Engineer: The target is the Pathogenicity locus protein from the Terrabacteria group.

Target sequence: MKSELTKIPGIGNNMAEHLIKAGYPTIESLKGKSPDDVYAADCAAQGVIVDRCALYCYRLALHYADHGGQLPPNKQNWWDWKG

Starting minibinder: QSPEEIIEELVKEAEKILPKRYRRRLRRALRLIRRARKKAEQGSSKAQEKLEKSEEFLAEELQHALNAYKAGSEEQLEFILQMIENGAEAAAEQ

Analyst: None of these binders has been made or assayed, so every structure and binding effect is a prediction.

Engineer: The first round is Ser54Asn, in the binder's helix 3. The serine rests against target Trp79 and hydrogen-bonds to it. What happens?

Analyst: It is expected to make little difference, so the starting design remains the parent sequence. Asparagine keeps both interactions, which probably makes it an even trade.

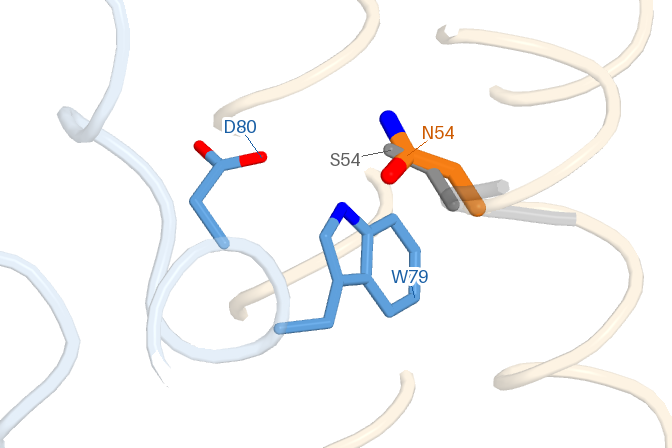
Ser54Asn near target Trp79 and Asp80, with the old side chain gray, the new one orange and target residues blue. In every panel, a dashed line is a polar contact in that particular model; a bond that most other predictions lack is treated as absent in the text.

Engineer: What about Gln94Thr, at the binder's C-terminus, where glutamine has no stable contact with the target?

Analyst: No real change is expected, and the substitution is set aside. Threonine finds no lasting partner either.

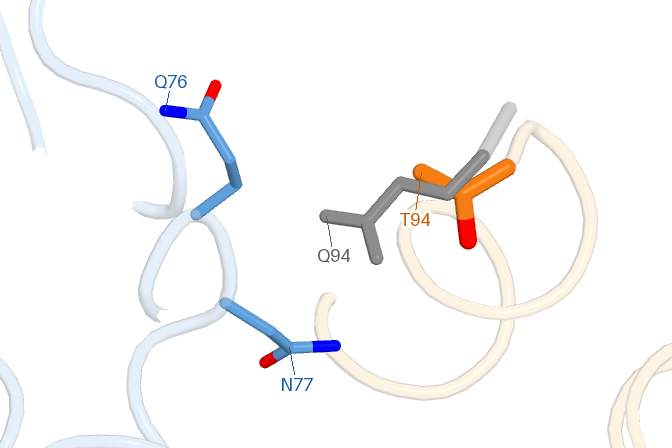
Gln94Thr with target Gln76 and Asn77.

Engineer: Lys50Ala + Glu60Ile changes two helix 3 residues that form salt bridges with target Asp80 and Lys82, respectively. How does it fare?

Analyst: The pair is expected to hurt, and the variant cannot be placed reliably on the target. Losing the charge pairs is a plausible cause, though their separate effects are unknown.

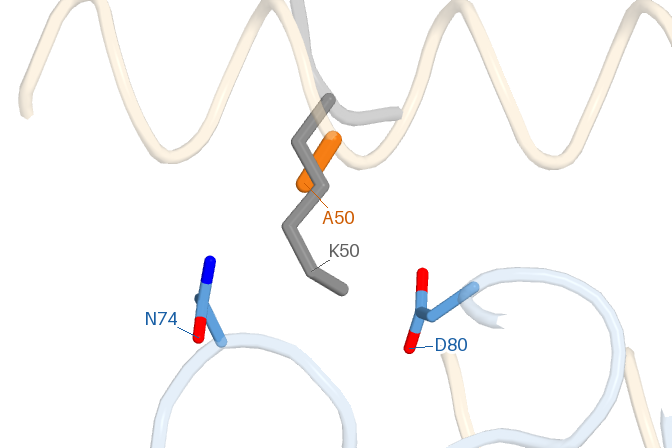
Lys50Ala laid onto the parent's pose, with target Asn74 and Asp80.

Engineer: In helix 4, binder Phe79 nestles among target Met15, His18, Val50 and Ala54. What does Phe79Glu do?

Analyst: It is predicted to hurt. No dependable binding arrangement emerges, probably because this largely nonpolar pocket is a poor place to bury a carboxylate.

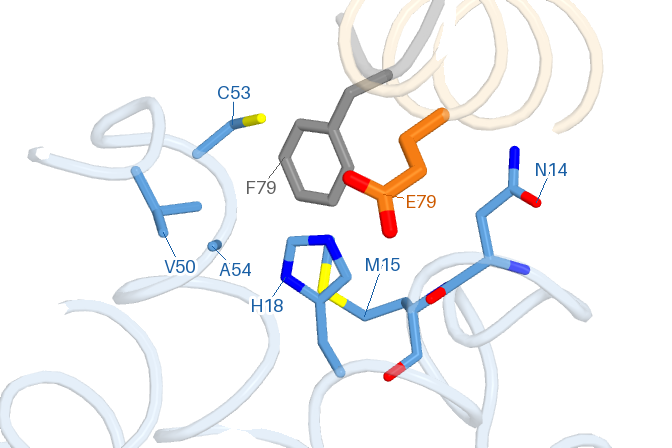
Phe79Glu among target Met15, His18, Val50 and Ala54.

Engineer: And Gly87Asn? That helix 4 glycine shares a backbone hydrogen bond with target Asn77.

Analyst: This substitution is expected to hurt, and the binder's position becomes uncertain. Glycine may permit a close approach that a side chain obstructs.

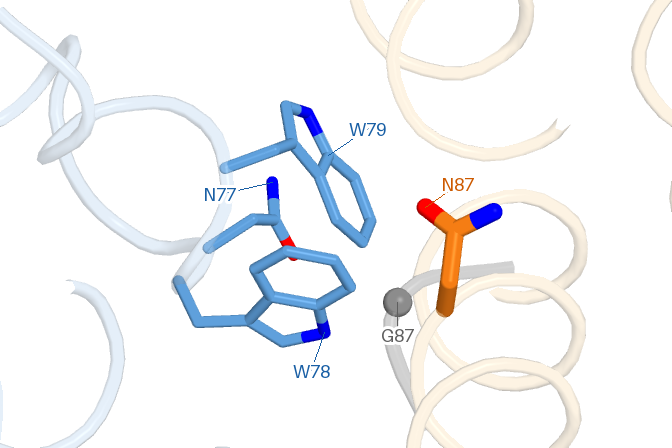
Gly87Asn beside target Asn77, Trp78 and Trp79.

Engineer: Ser54Ala returns to the serine that touches and hydrogen-bonds to target Trp79. What is the prediction?

Analyst: It is expected to help greatly, and the variant becomes the parent sequence. Alanine stays against Trp79 without the hydrogen bond. Elsewhere, binder Phe79 gains contact with target Asn14, while binder Met83 loses target Cys57. A small nonpolar group likely suits the indole ring better than serine or asparagine, whose polar groups are costly to strip of water.

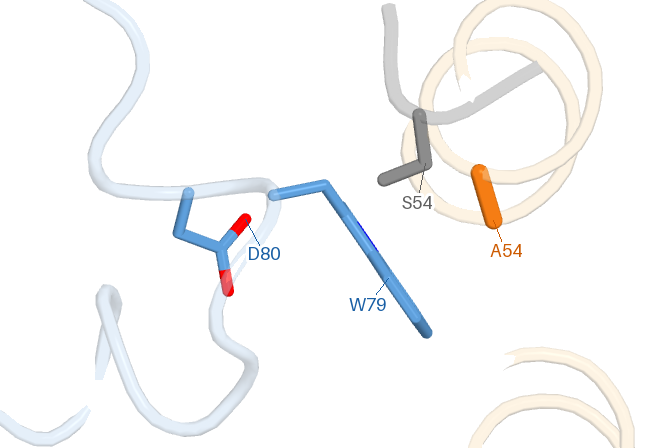
Ser54Ala with target Trp79 and Asp80.

Engineer: Binder Glu61, in helix 3, touches target Cys53 and sits near the like charge of target Asp51. How about Glu61Trp?

Analyst: That is expected to hurt badly. Tryptophan hydrogen-bonds to Asp51 and lies against target Cys53, Tyr56 and Trp78, but binder His64 loses its hydrogen bond to Asp51, and contacts shift around binder Phe79 and Met83. The bulky ring may disturb its neighbors more than its own contacts repay.

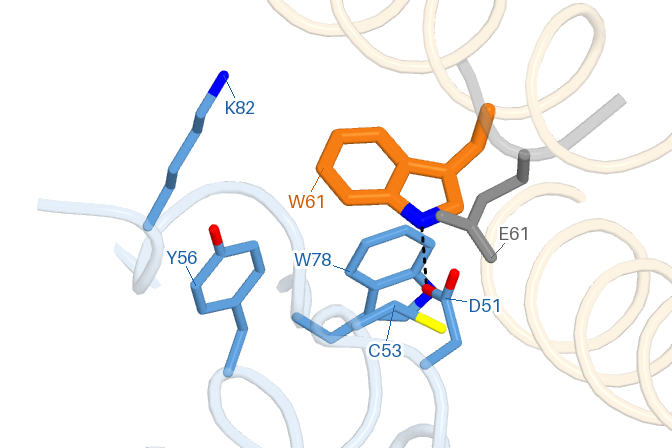
Glu61Trp with target Asp51, Cys53, Tyr56 and Trp78.

Engineer: Met83Ala changes a helix 4 residue lying against target Met15, Cys53 and Trp78. What follows?

Analyst: It is predicted to hurt. Alanine reaches only Trp78, and probably leaves a gap that the long, flexible methionine fills.

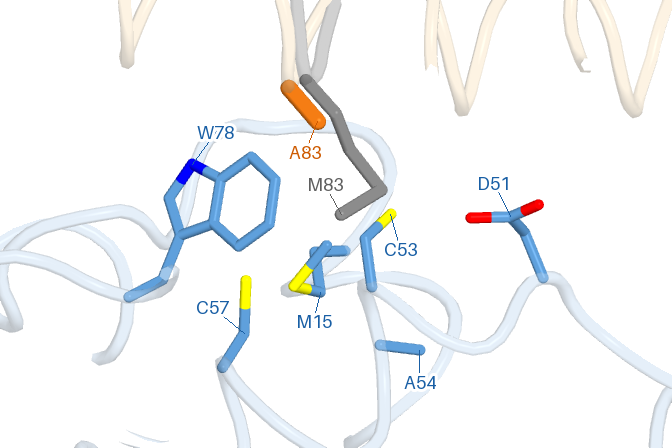
Met83Ala facing target Met15, Cys53, Cys57 and Trp78.

Engineer: What of Phe79Lys + Met83Leu? The phenylalanine now touches target Asn14, Met15, His18, Val50, Asp51 and Ala54, and the methionine touches target Met15, Cys53 and Trp78.

Analyst: Together they are expected to hurt severely, with no trustworthy model of the complex. A charge in the phenylalanine's pocket is a likely problem, as with glutamate, but the branched leucine could contribute too.

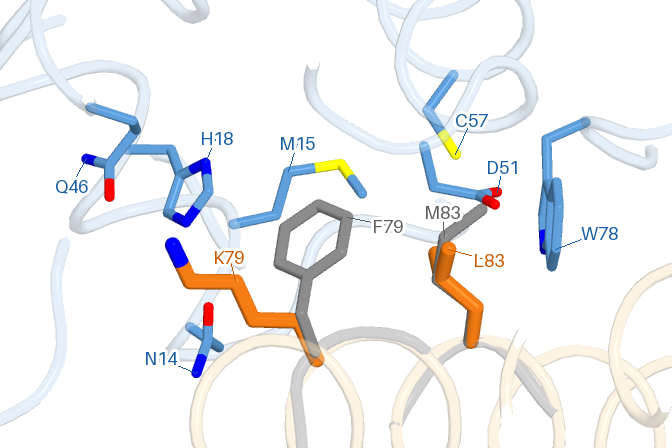
Phe79Lys + Met83Leu laid onto the parent's pose, with target Met15, His18, Asp51 and Trp78.

Engineer: Binder His64, in helix 3, hydrogen-bonds to target Asp51. What does His64Asp bring?

Analyst: It is expected to hurt a great deal. The hydrogen bond gives way to two neighboring negative charges, which presumably repel.

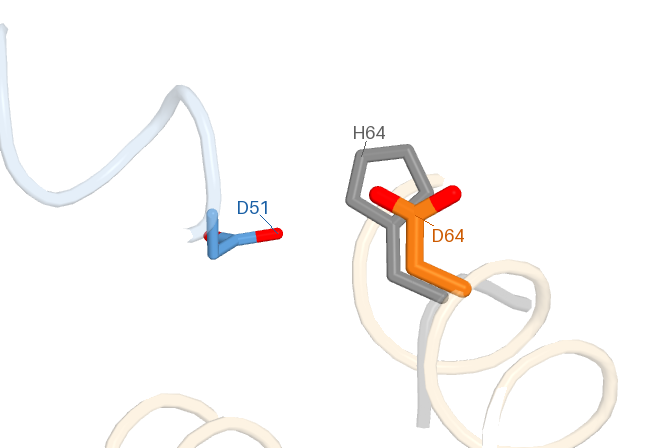
His64Asp beside target Asp51.

Engineer: Next is Glu75Lys + Gln82Asp in helix 4. The glutamate grazes target Gln46, while the glutamine rests on target Asn14 and hydrogen-bonds to its backbone.

Analyst: This pair is expected to help, and both substitutions enter the parent sequence. Binder Lys75 hydrogen-bonds to Gln46, despite the nearby positive charge of target Lys21. Binder Asp82 touches and hydrogen-bonds to Asn14, and binder Lys53 gains a salt bridge to target Asp80. Better polar pairing may explain the gain, but neither substitution can be credited alone.

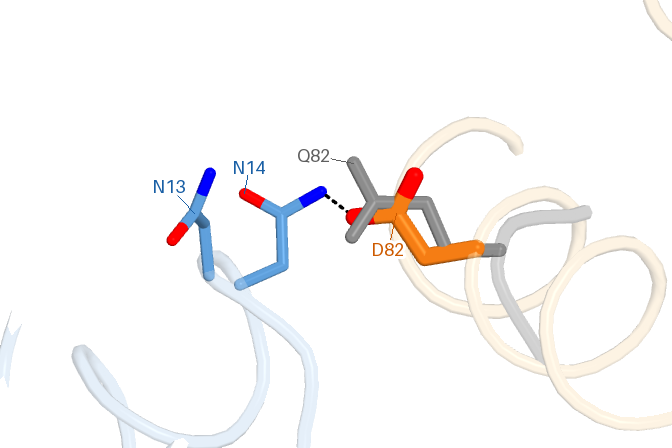
Gln82Asp with target Asn13 and Asn14.

Engineer: Binder Gln76, also in helix 4, only brushes target Val48 and Ile49. How does Gln76Lys compare?

Analyst: The prediction is that it hurts. Lysine keeps a faint contact with Ile49, and so small a difference does not explain the result.

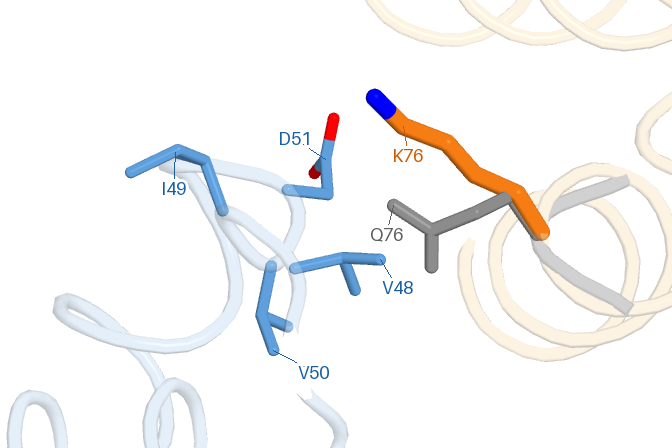
Gln76Lys near target Val48, Ile49, Val50 and Asp51.

Engineer: And Ala90Asn, further along that helix, where alanine lightly touches target Asn77 and Trp79?

Analyst: It is expected to hurt. Binder Asn90 and Gln94 both gain hydrogen bonds to Asn77, and binder Glu61 reaches target Trp78, so the contacts offer no clear cause. Added hydrogen bonds need not improve predicted binding.

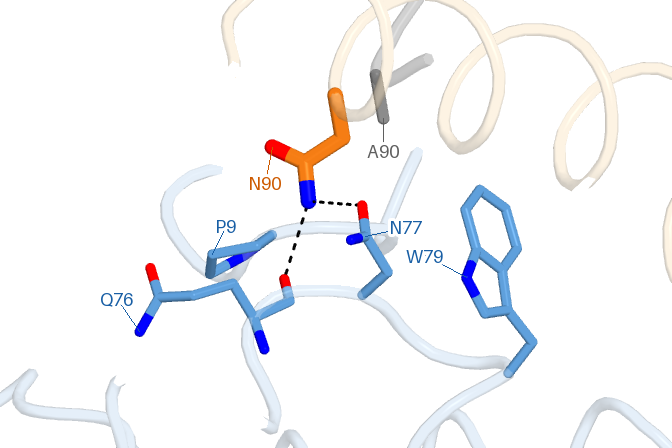
Ala90Asn with target Pro9, Gln76, Asn77 and Trp79.

Engineer: Consider Glu61Arg + Asn86Glu. The glutamate sits against target Cys53 near target Asp51, and the helix 4 asparagine rests on target Gly10.

Analyst: The combination is expected to hurt sharply. Arginine forms a salt bridge with Asp51 and keeps Cys53, while binder Glu86 only skims target Gly10 and Gly12. Either bulk at position 61 or the looser fit at 86 might outweigh the new charge pair.

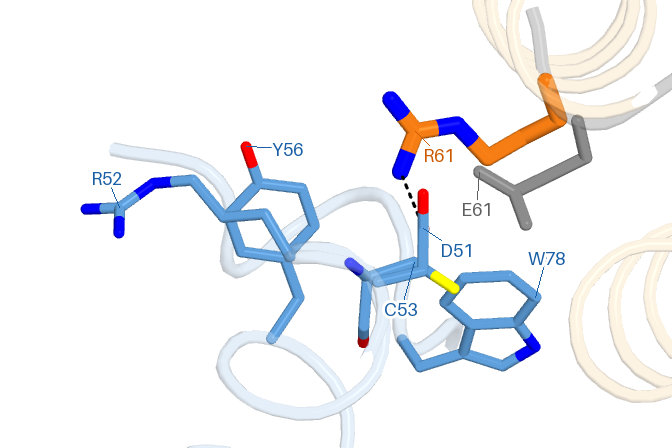
Glu61Arg with target Asp51, Arg52, Cys53, Tyr56 and Trp78.

Engineer: Glu49Arg reverses a helix 3 charge that has no persistent target contact. Does it matter?

Analyst: It is expected to be about neutral, so the parent sequence stays. Binder Met83 picks up target Cys57, but the arginine seems too distant to engage the target.

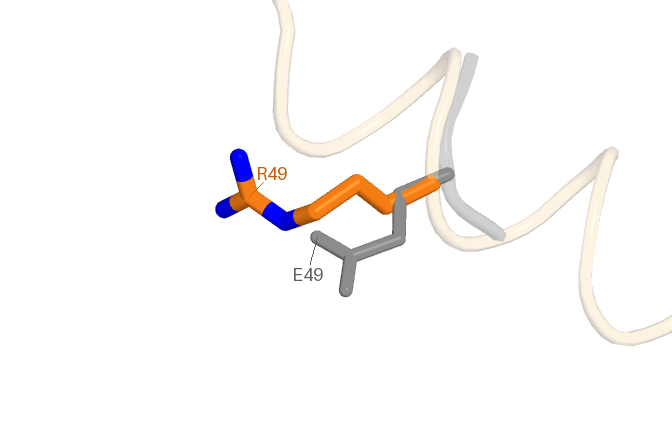
Glu49Arg, with no target residue near enough to draw.

Engineer: Binder Ile80, in helix 4, leans on target Asp51. What about Ile80Arg?

Analyst: That is predicted to hurt heavily, leaving no convincing placement for the binder. Although arginine could in principle pair with aspartate, this spot appears to need isoleucine's compact, nonpolar shape.

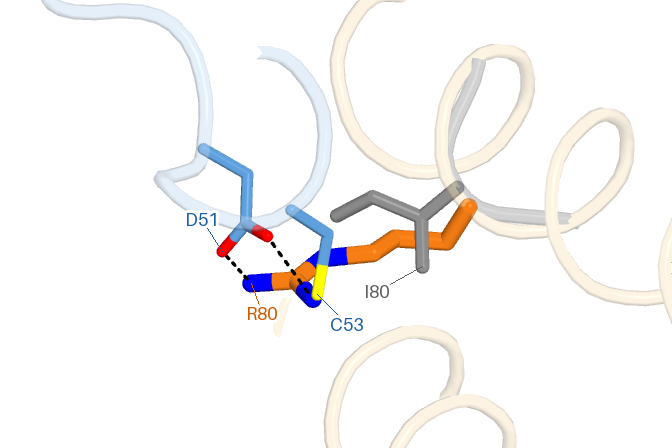
Ile80Arg beside target Asp51 and Cys53.

Engineer: Glu61Ser puts a small, neutral residue where glutamate touches target Cys53 and neighbors target Asp51. How does that go?

Analyst: It is expected to hurt. Serine makes only glancing contact with target Cys53 and Trp78, although binder His64 and Met83 now touch Asp51 and binder Glu60 pairs with target Lys82. Glutamate's fit may matter more than its awkward charge, with serine too short and tryptophan, perhaps also arginine, too large.

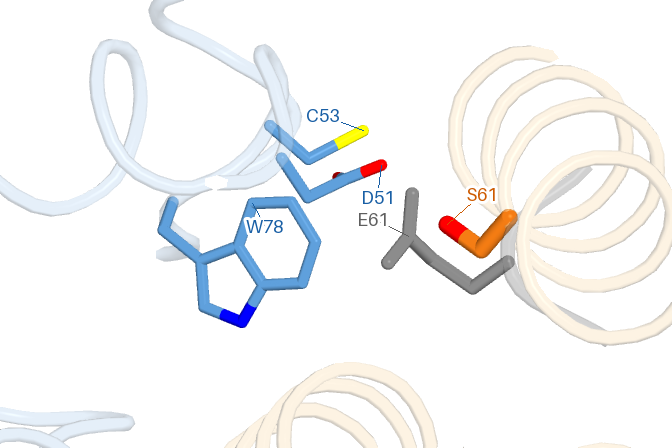
Glu61Ser with target Asp51, Cys53 and Trp78.

Engineer: Binder Phe57, in helix 3, lies against target Trp78, Trp79 and Lys82. What does Phe57Val do?

Analyst: It is expected to help substantially, and it joins the parent sequence. Valine keeps both tryptophans. Binder Leu58 now reaches target Trp78, binder Glu60 forms a salt bridge with target Lys82, and binder His64 settles against target Asp51. The link from binder Lys53 to target Asp80 disappears, as does that from binder Phe79 to target Asn14. The smaller side chain probably lets helix 3 seat more snugly.

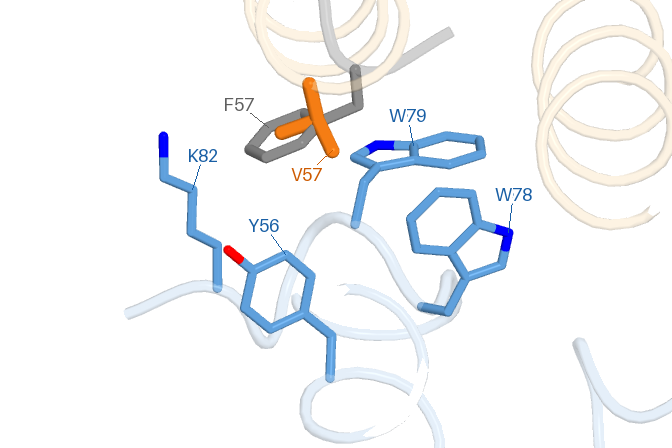
Phe57Val with target Tyr56, Trp78, Trp79 and Lys82.

Engineer: And Ala54Met + Val57Phe? The alanine touches target Trp79, and the valine touches target Trp78 and Trp79.

Analyst: These are expected to hurt greatly. Methionine keeps Trp79, and phenylalanine meets target Cys53, Tyr56, Trp78 and Lys82. Despite some gains elsewhere, binder Leu58 loses Trp78 and binder His64 loses its hold on target Asp51. Added bulk likely displaces helix 3. Restoring phenylalanine could account for that alone, so methionine's share is unclear.

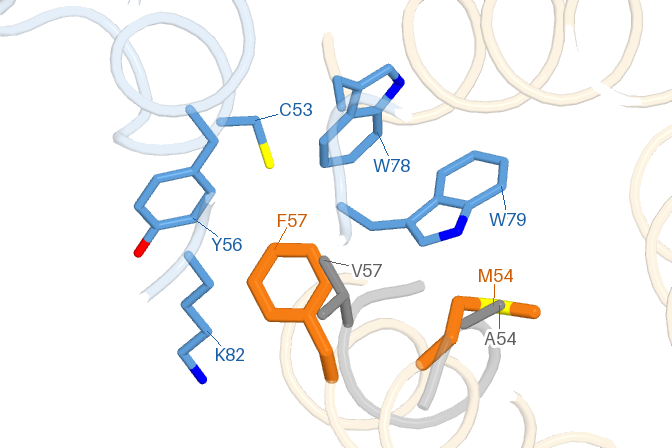
Ala54Met + Val57Phe with target Cys53, Tyr56, Trp78, Trp79 and Lys82.

Engineer: Which design comes out best overall?

Analyst: The one carrying Ser54Ala + Phe57Val + Glu75Lys + Gln82Asp. It is predicted to bind far better than the start, and its interface is modelled with confidence.

Its sequence is: QSPEEIIEELVKEAEKILPKRYRRRLRRALRLIRRARKKAEQGSSKAQEKLEKAEEVLAEELQHALNAYKAGSEKQLEFILDMIENGAEAAAEQ

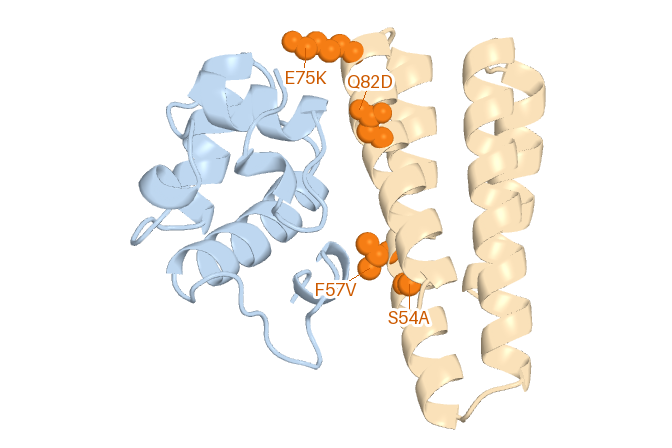
The final complex, with the target pale blue, the binder pale orange and side chains that differ from the start as orange spheres.

Engineer: So what does this target want from a binder?

Analyst: The predictions favor a close fit along helices 3 and 4. On helix 3, that means small nonpolar residues, Ala54 and Val57, which together with Leu58 cover the target's Trp78 and Trp79. Binder His64 supplies a hydrogen bond to target Asp51, and binder Glu60 pairs with target Lys82. At binder position 61, glutamate is preferred to the alternatives tried, despite its charge.

On helix 4, they favor hydrophobic side chains at the center: Phe79 in the pocket of target Met15, His18, Val50 and Ala54, binder Ile80 against target Asp51, and binder Met83 across target Met15, Cys53, Cys57 and Trp78. Binder Lys75 and Asp82, favored as a pair, offer hydrogen bonds to target Gln46 and Asn14. Binder Gly87 and Ala90 are best kept small, and binder position 76 prefers glutamine to lysine.

The predictions argue against charge at binder positions 79 and 80, an acid at 64, trimming 83 to alanine, large rings at 57 or 61, and removing the charges at 50 and 60 together. An extra hydrogen bond or salt bridge is no guarantee of a predicted gain here, where the fit of the whole helix seems to matter more.